The starting design was a 122-residue nanobody (VHH) that had no reliably predicted way of sitting on its target, the HTH LytTR-type domain of the sensory transduction protein LytR from Streptococcus agalactiae serotype V. All structures and outcomes here come from predictions of the interface, and none was checked by experiment.

Target sequence: LTLTLSDRSVVVKMQDIVAASVEDGELTVSTVQKTYTIRKTLNWFKSRAVAPYFLQIHRNTVINLEMIEEIQPWFNHTLLLIMSNGEKFPVGRSYLKDLNEHLTM

Starting nanobody: QVQLVESGGALVQPGGSLRLSCAASGFTINTGFMRWYRQAPGKEREWVAGIIGSRGLTSYEDSVEGRFTISRDDARNTVYLQMNSLKPEDTAVYYCTKFQYDSVTDVWKTYWGQGTQVTVSS

Backbone model:
């Protein structure tokens, strides 16, 4: 996956990506070592980073299933994901079923 | 009570093959994620391969794709890693892991095996 920053391009291995999330019109792509921010959408990420381990778990967030370290109960019958790099992501209510299918099927 | 026991590690020549086994006990179903990691001396532990959920979706680290195959035998409650075309850089302790729901703590967490040594040298 090639990320085009304002002054350079960076090649990131998809397997190293922990999560991608959008906030205020900017896509943050986090890896085991670094975080990159670019002006792209989550849909852009999903169309480029095609791998069986990526799963959307929130309206604005895709995570790498292979890098989940822990899942614990969270507010309002939802879940909190703790990733291998220490990042924490709440699972949106409408995404719980799809996540559970990956965990229990 | 959850236990993972790896076996099958050995000394082999470059280009050789090995099949690692990971026998799981204390699990009641074939859910969650099964993964192989490896750690070479003086290196960080790295993910090698994973098999996701009962659908058996597989994924691999780039340097092993095409050479290694992860598989699962539900009847024997065992996960395998078939390693072909072995190279000296594959030398490491290989760990099996399972990401599994723990009903006592109400969390999902990773269980680790003790590891099996694979050495590739002439």

Residues are numbered sequentially along each chain, without an antibody numbering scheme. Every substitution was in the binder.

The first design carried I52R in CDR2 and was expected to make little difference. With either isoleucine or arginine there, the nanobody had no dependable placement, so there were no contacts to interpret. The starting sequence was kept.

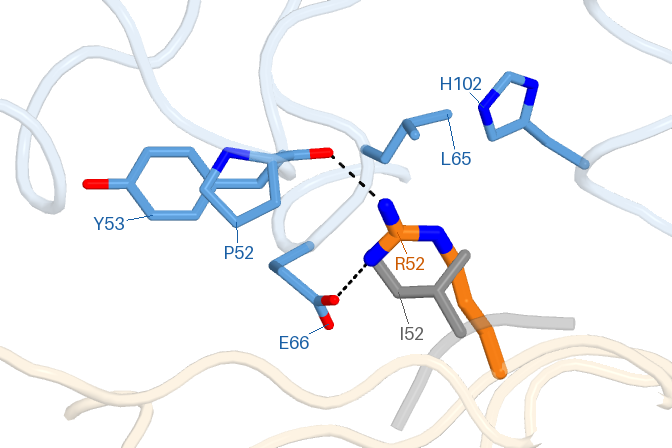
I52R with target P52, Y53, L65, E66 and H102, showing the old side chain in gray, the new one in orange and target residues in blue. The close-ups each come from a single predicted structure, whose polar contacts are dashed; the discussion ignores those that don't recur across predictions.

F33I in CDR1 and F99L in CDR3, made together, were expected to help a great deal. The nanobody now took up a defined position, with its I33 against target L65 and L103 and its L99 against target I68. Smaller aliphatic side chains may fit this hydrophobic patch where a phenyl ring is too bulky, although neither substitution was tested alone. This became the best design so far.

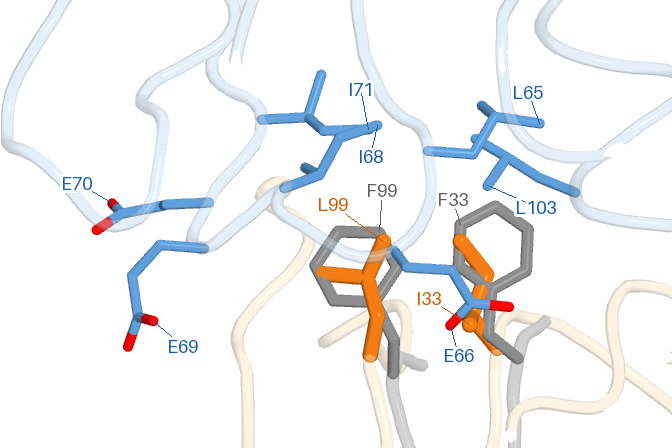
F33I and F99L among target residues including L65, I68 and L103.

On that background, R55M in CDR2 was expected to hurt badly. Binder R55 had rested against target M105, with a hydrogen bond between their backbones. With methionine, the nanobody sat differently and the residue only grazed target L65 and L103. Methionine can make the same backbone bond, so the contacts don't explain the shift. R55 stayed.

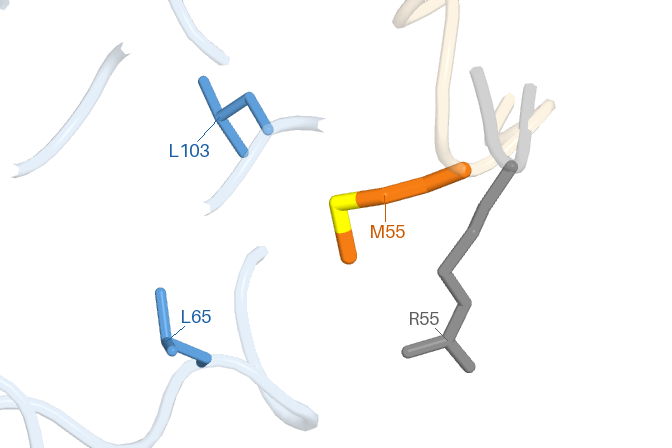
R55M near target L65 and L103, with the old binder overlaid on the new pose.

The CDR3 pair D106G and V107I was expected neither to help nor to hurt. Binder D106 had leaned on target P73, which glycine hardly reached, while I107 kept valine's contact with target Q72 and extended to E70. Elsewhere, binder R35 traded packing for a salt bridge with target E66, and binder E61 gained a hydrogen bond to target Q15. However, binder I33 lost target L65 and binder W108 lost target T104. The gains and losses may have cancelled, and the pair was not kept.

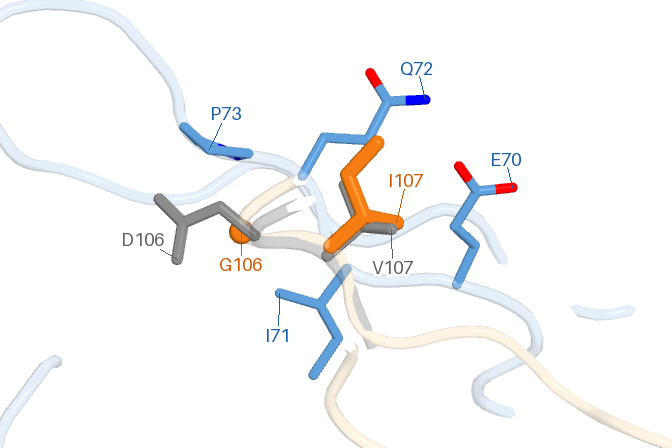
D106G and V107I beside target E70, I71, Q72 and P73.

I52R was then tried with I33 and L99 in place, and was expected to help slightly. Isoleucine had simply lain against target L65 and E66. Arginine kept the L65 contact, formed a salt bridge with E66, packed against target H102, and hydrogen-bonded to both H102 and the backbone of target P52. Its aliphatic stem and charged tip seem suited to a spot where hydrophobic surface meets an acidic residue.

Binder R35 also gained a salt bridge to target E66, and binder E61 a hydrogen bond to target Q15. In exchange, binder R55, L57 and S59 gave up contacts with target M105, P52 and E66 respectively, perhaps limiting the benefit. R52 was carried forward. Apparently it could contribute only once the rest of the nanobody had settled on the target.

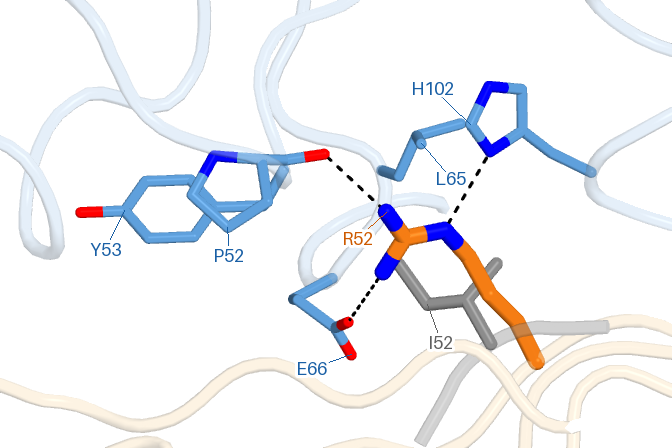
I52R surrounded by target P52, Y53, L65, E66 and H102.

Combining R55W with D106V was expected to leave things much as they were. Binder R55 by now only brushed target M105, and tryptophan found no steady partner, while valine at 106 touched target P73 less than aspartate had. Binder N30 picked up target M105, and binder V107 lost target E70. The added hydrophobic surface seems to have had little to cover, and neither substitution was retained.

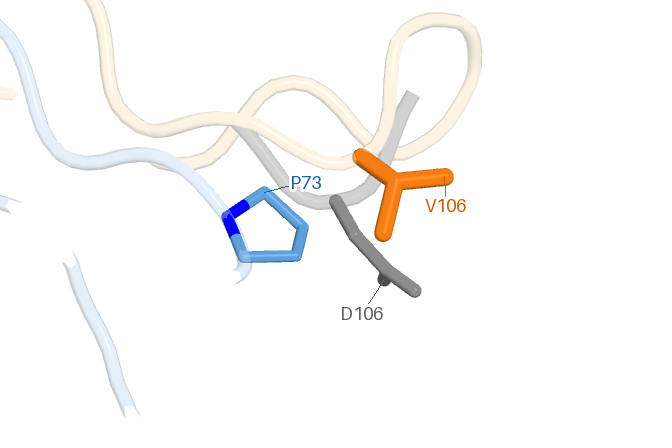
D106V next to target P73.

G32V in CDR1 together with W108I in CDR3 was expected to hurt severely. Binder G32 had made a backbone hydrogen bond with target L103. Binder W108 had made one with target I71, while its ring covered target I71, L103 and T104. After the change, no reliable placement remained. Valine may have crowded a close backbone approach, or isoleucine may have been too small to replace the indole, but this design can't separate the two. Both were dropped.

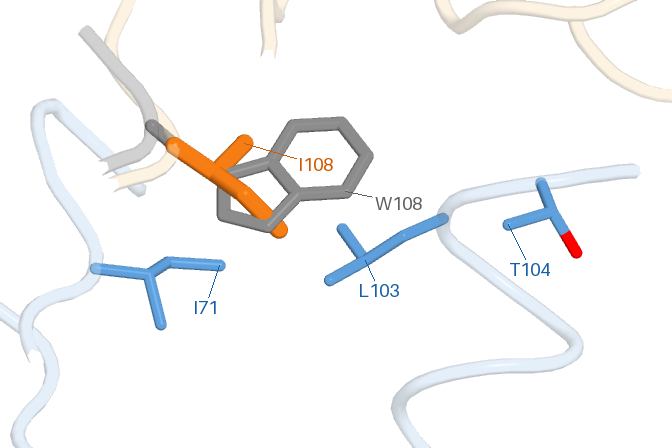
W108I with target I71, L103 and T104.

T110A, a single substitution in CDR3, was also expected to hurt a great deal. Threonine had packed against target E69, paired with its backbone, and made further hydrogen bonds to the backbone of target I68 and E69. With alanine, the complex could no longer be predicted with confidence. Alanine lacks a hydroxyl, so a likely reading is that threonine's side-chain bonds pinned CDR3 against the target strand. T110 stayed.

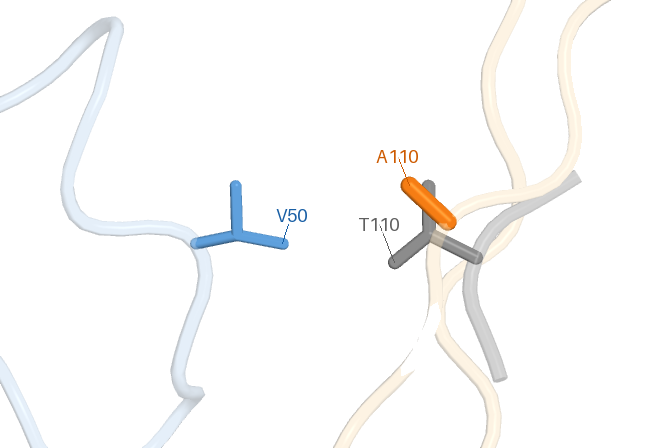
T110A and target V50, with the old binder superimposed on the new pose.

A design with R52T and S54R was expected to hurt slightly. Binder T52 kept only the packing against target H102, losing arginine's salt bridge and hydrogen bonds. At position 54, serine had contacted only target M105, whereas arginine also hydrogen-bonded to target T104 and formed a salt bridge with target E101. Binder R55 gained a salt bridge with target D98 as well. These new contacts may have made up for much of the loss at 52, but the best design so far was unchanged.

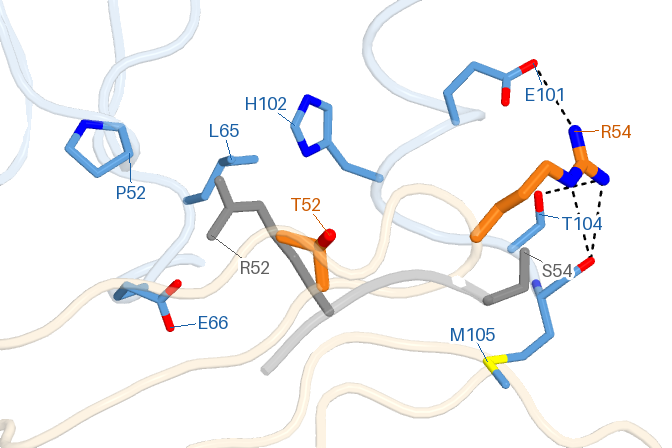
R52T and S54R with target residues including E66, E101, H102, T104 and M105.

Pairing S54R with V107I was expected to help, and gave the new best design so far. The contacts don't show why. Binder R54 lay against target M105 without the hydrogen bonds serine had made, and binder I107 touched target E70 where valine had touched both E70 and Q72. Both substitutions were carried forward, though this comparison alone could credit neither.

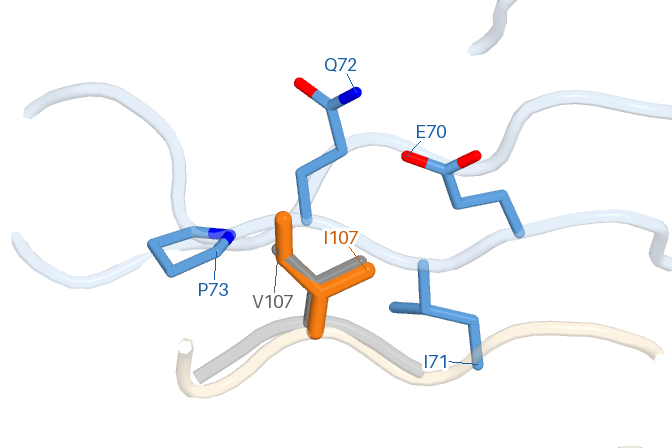
V107I alongside target E70, I71, Q72 and P73.

Next came I33Y with G50N, which was expected to hurt greatly. Binder I33 had sat on target L65 and L103. In the rearranged complex, tyrosine instead packed against target I71 and hydrogen-bonded to its backbone. Binder position 50 went from skimming target E66 to skimming E69 and E70. Together with the starting phenylalanine, this suggests that an aromatic ring fits poorly at 33, though G50N may share the blame. The pair was discarded.

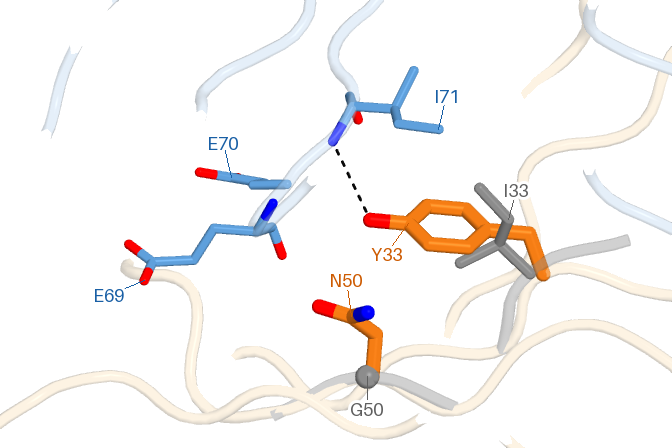
I33Y and G50N near target E69, E70 and I71, with the old binder laid over the new pose.

R52H plus T58I, both in CDR2, was expected to hurt. Histidine still packed against target L65 and hydrogen-bonded to target E66 and H102, but it lacked the salt bridge and the bond to the backbone of target P52. That fits a shorter, mostly uncharged side chain. Binder I58 had no steady contact where threonine had grazed target P52, and binder I33 lost target L65. Either substitution could have contributed, and neither was kept.

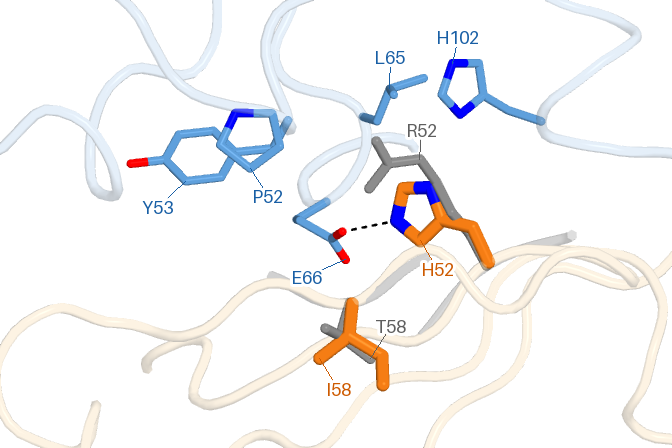
R52H and T58I with target P52, Y53, L65, E66 and H102.

On its own, W108S was expected to hurt. Serine preserved the backbone hydrogen bond and packing with target I71 but could not reach target L103 and T104. The large ring therefore seems useful for spanning the target's strand and neighbouring helix. New contacts elsewhere, including binder E44 with target Q33, did not make up the difference, so W108 stayed.

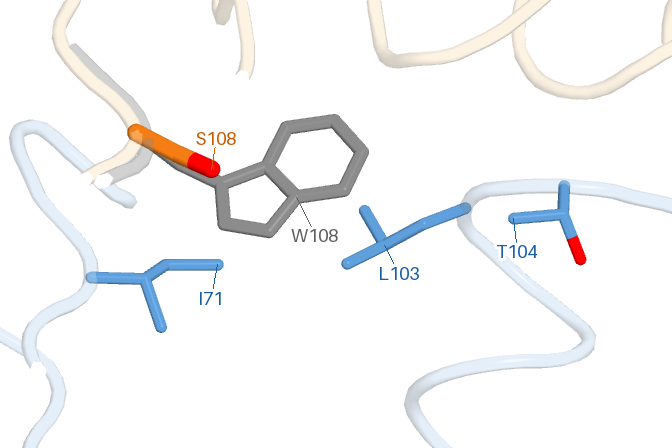
W108S beside target I71, L103 and T104.

Making R52I and R55P together was expected to hurt severely. The nanobody lost its defined placement, and with it the network that binder R52 had made with target P52, L65, E66 and H102. Isoleucine at 52 had been only slightly less favorable earlier, so suspicion falls on proline, which restricts the backbone and may have distorted CDR2 even though R55 had hardly touched target M105. Proline was not tested alone, and the design was set aside.

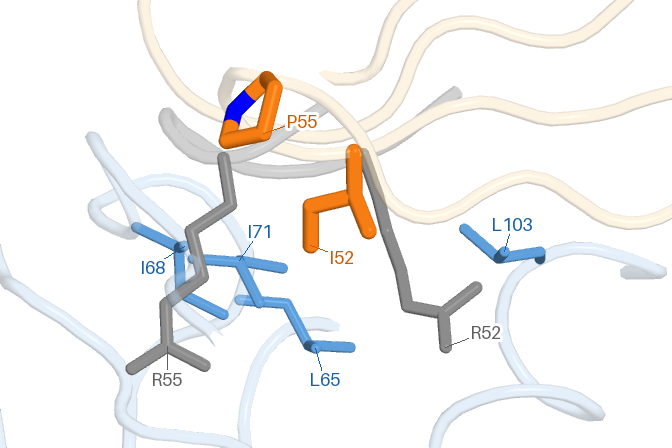
R52I and R55P with target L65, I68, I71 and L103, the old binder overlaid on the new pose.

The reversion R54S was expected to have little effect. In place of arginine's packing on target M105, serine hydrogen-bonded to the backbone of target T104. Binder R55 and S59 gained hydrogen bonds to target M105 and E66, while binder R52 lost its salt bridge to target E66 and its hydrogen bond to target H102. CDR2 seems to have had comparable alternative arrangements. The result hints that V107I mattered more in the earlier successful pair, although it had brought no gain alongside D106G. R54 remained.

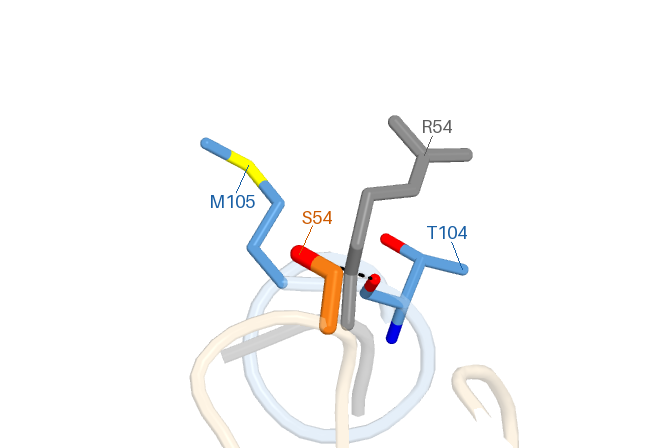
R54S next to target T104 and M105.

With G53S, no appreciable help or harm was expected. Glycine had only lightly touched target H102, L103 and M105, whereas serine packed against H102 and M105 and hydrogen-bonded to the M105 backbone. Binder R55 gained bonds to the backbone of target E101 and M105, but binder R54 lost its packing on M105. The extra hydrogen bonds brought no clear predicted benefit, and G53 was kept.

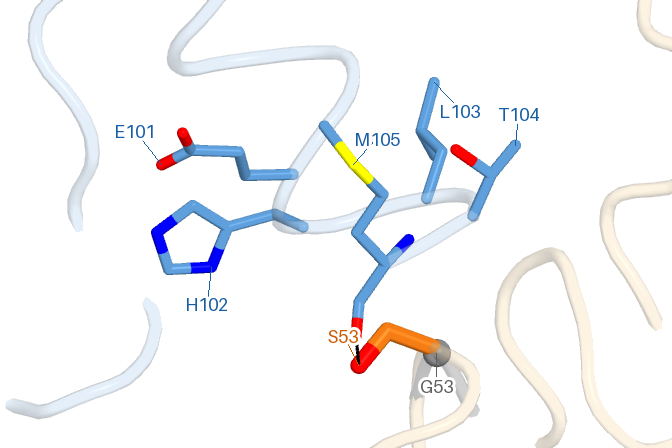
G53S with target E101, H102, L103, T104 and M105.

The best design overall carried F33I, I52R, S54R, F99L and V107I. Together these were expected to help greatly relative to the start, and the interface was predicted with confidence.

Final nanobody: QVQLVESGGALVQPGGSLRLSCAASGFTINTGIMRWYRQAPGKEREWVAGIRGRRGLTSYEDSVEGRFTISRDDARNTVYLQMNSLKPEDTAVYYCTKLQYDSVTDIWKTYWGQGTQVTVSS

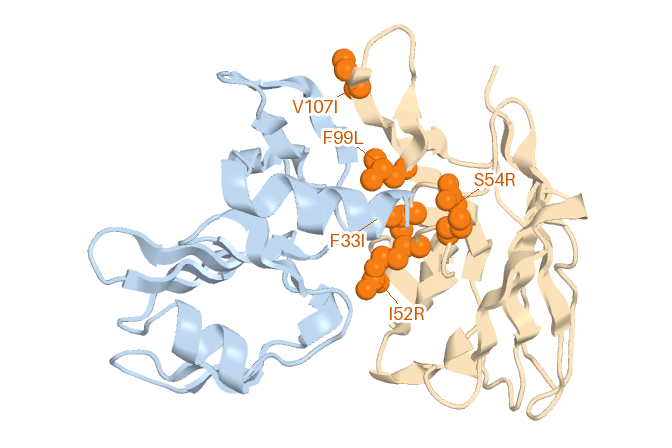
The whole final complex, with the target in pale blue, the binder in pale orange and side chains that differ from the start as orange spheres.

For this target, the predictions favor a binder that covers the hydrophobic surface formed by target L65, I68, I71 and L103. That means medium-sized aliphatic side chains at binder positions 33 and 99, and a large ring at 108 reaching from strand to helix. They also favor backbone pairing, with binder G32 against target L103, binder W108 against target I71, and binder T110 against target E69, where the threonine hydroxyl appears especially important.

Around that core, the favored contacts are largely polar. Target E66 is engaged by binder R35, Y37, W47 and R52, with arginine the preferred residue among those tried at 52, while binder E61 hydrogen-bonds to target Q15. Binder positions 53, 54 and 106 look more tolerant, and isoleucine is a reasonable choice at 107.

The predictions argue against alanine at binder position 110 and serine at 108. They also call for care at 55, where methionine changed the pose although tryptophan was tolerated in a later background. An aromatic residue at 33, valine at 32 and proline at 55 look risky too, with the caveat that each was judged only alongside another substitution.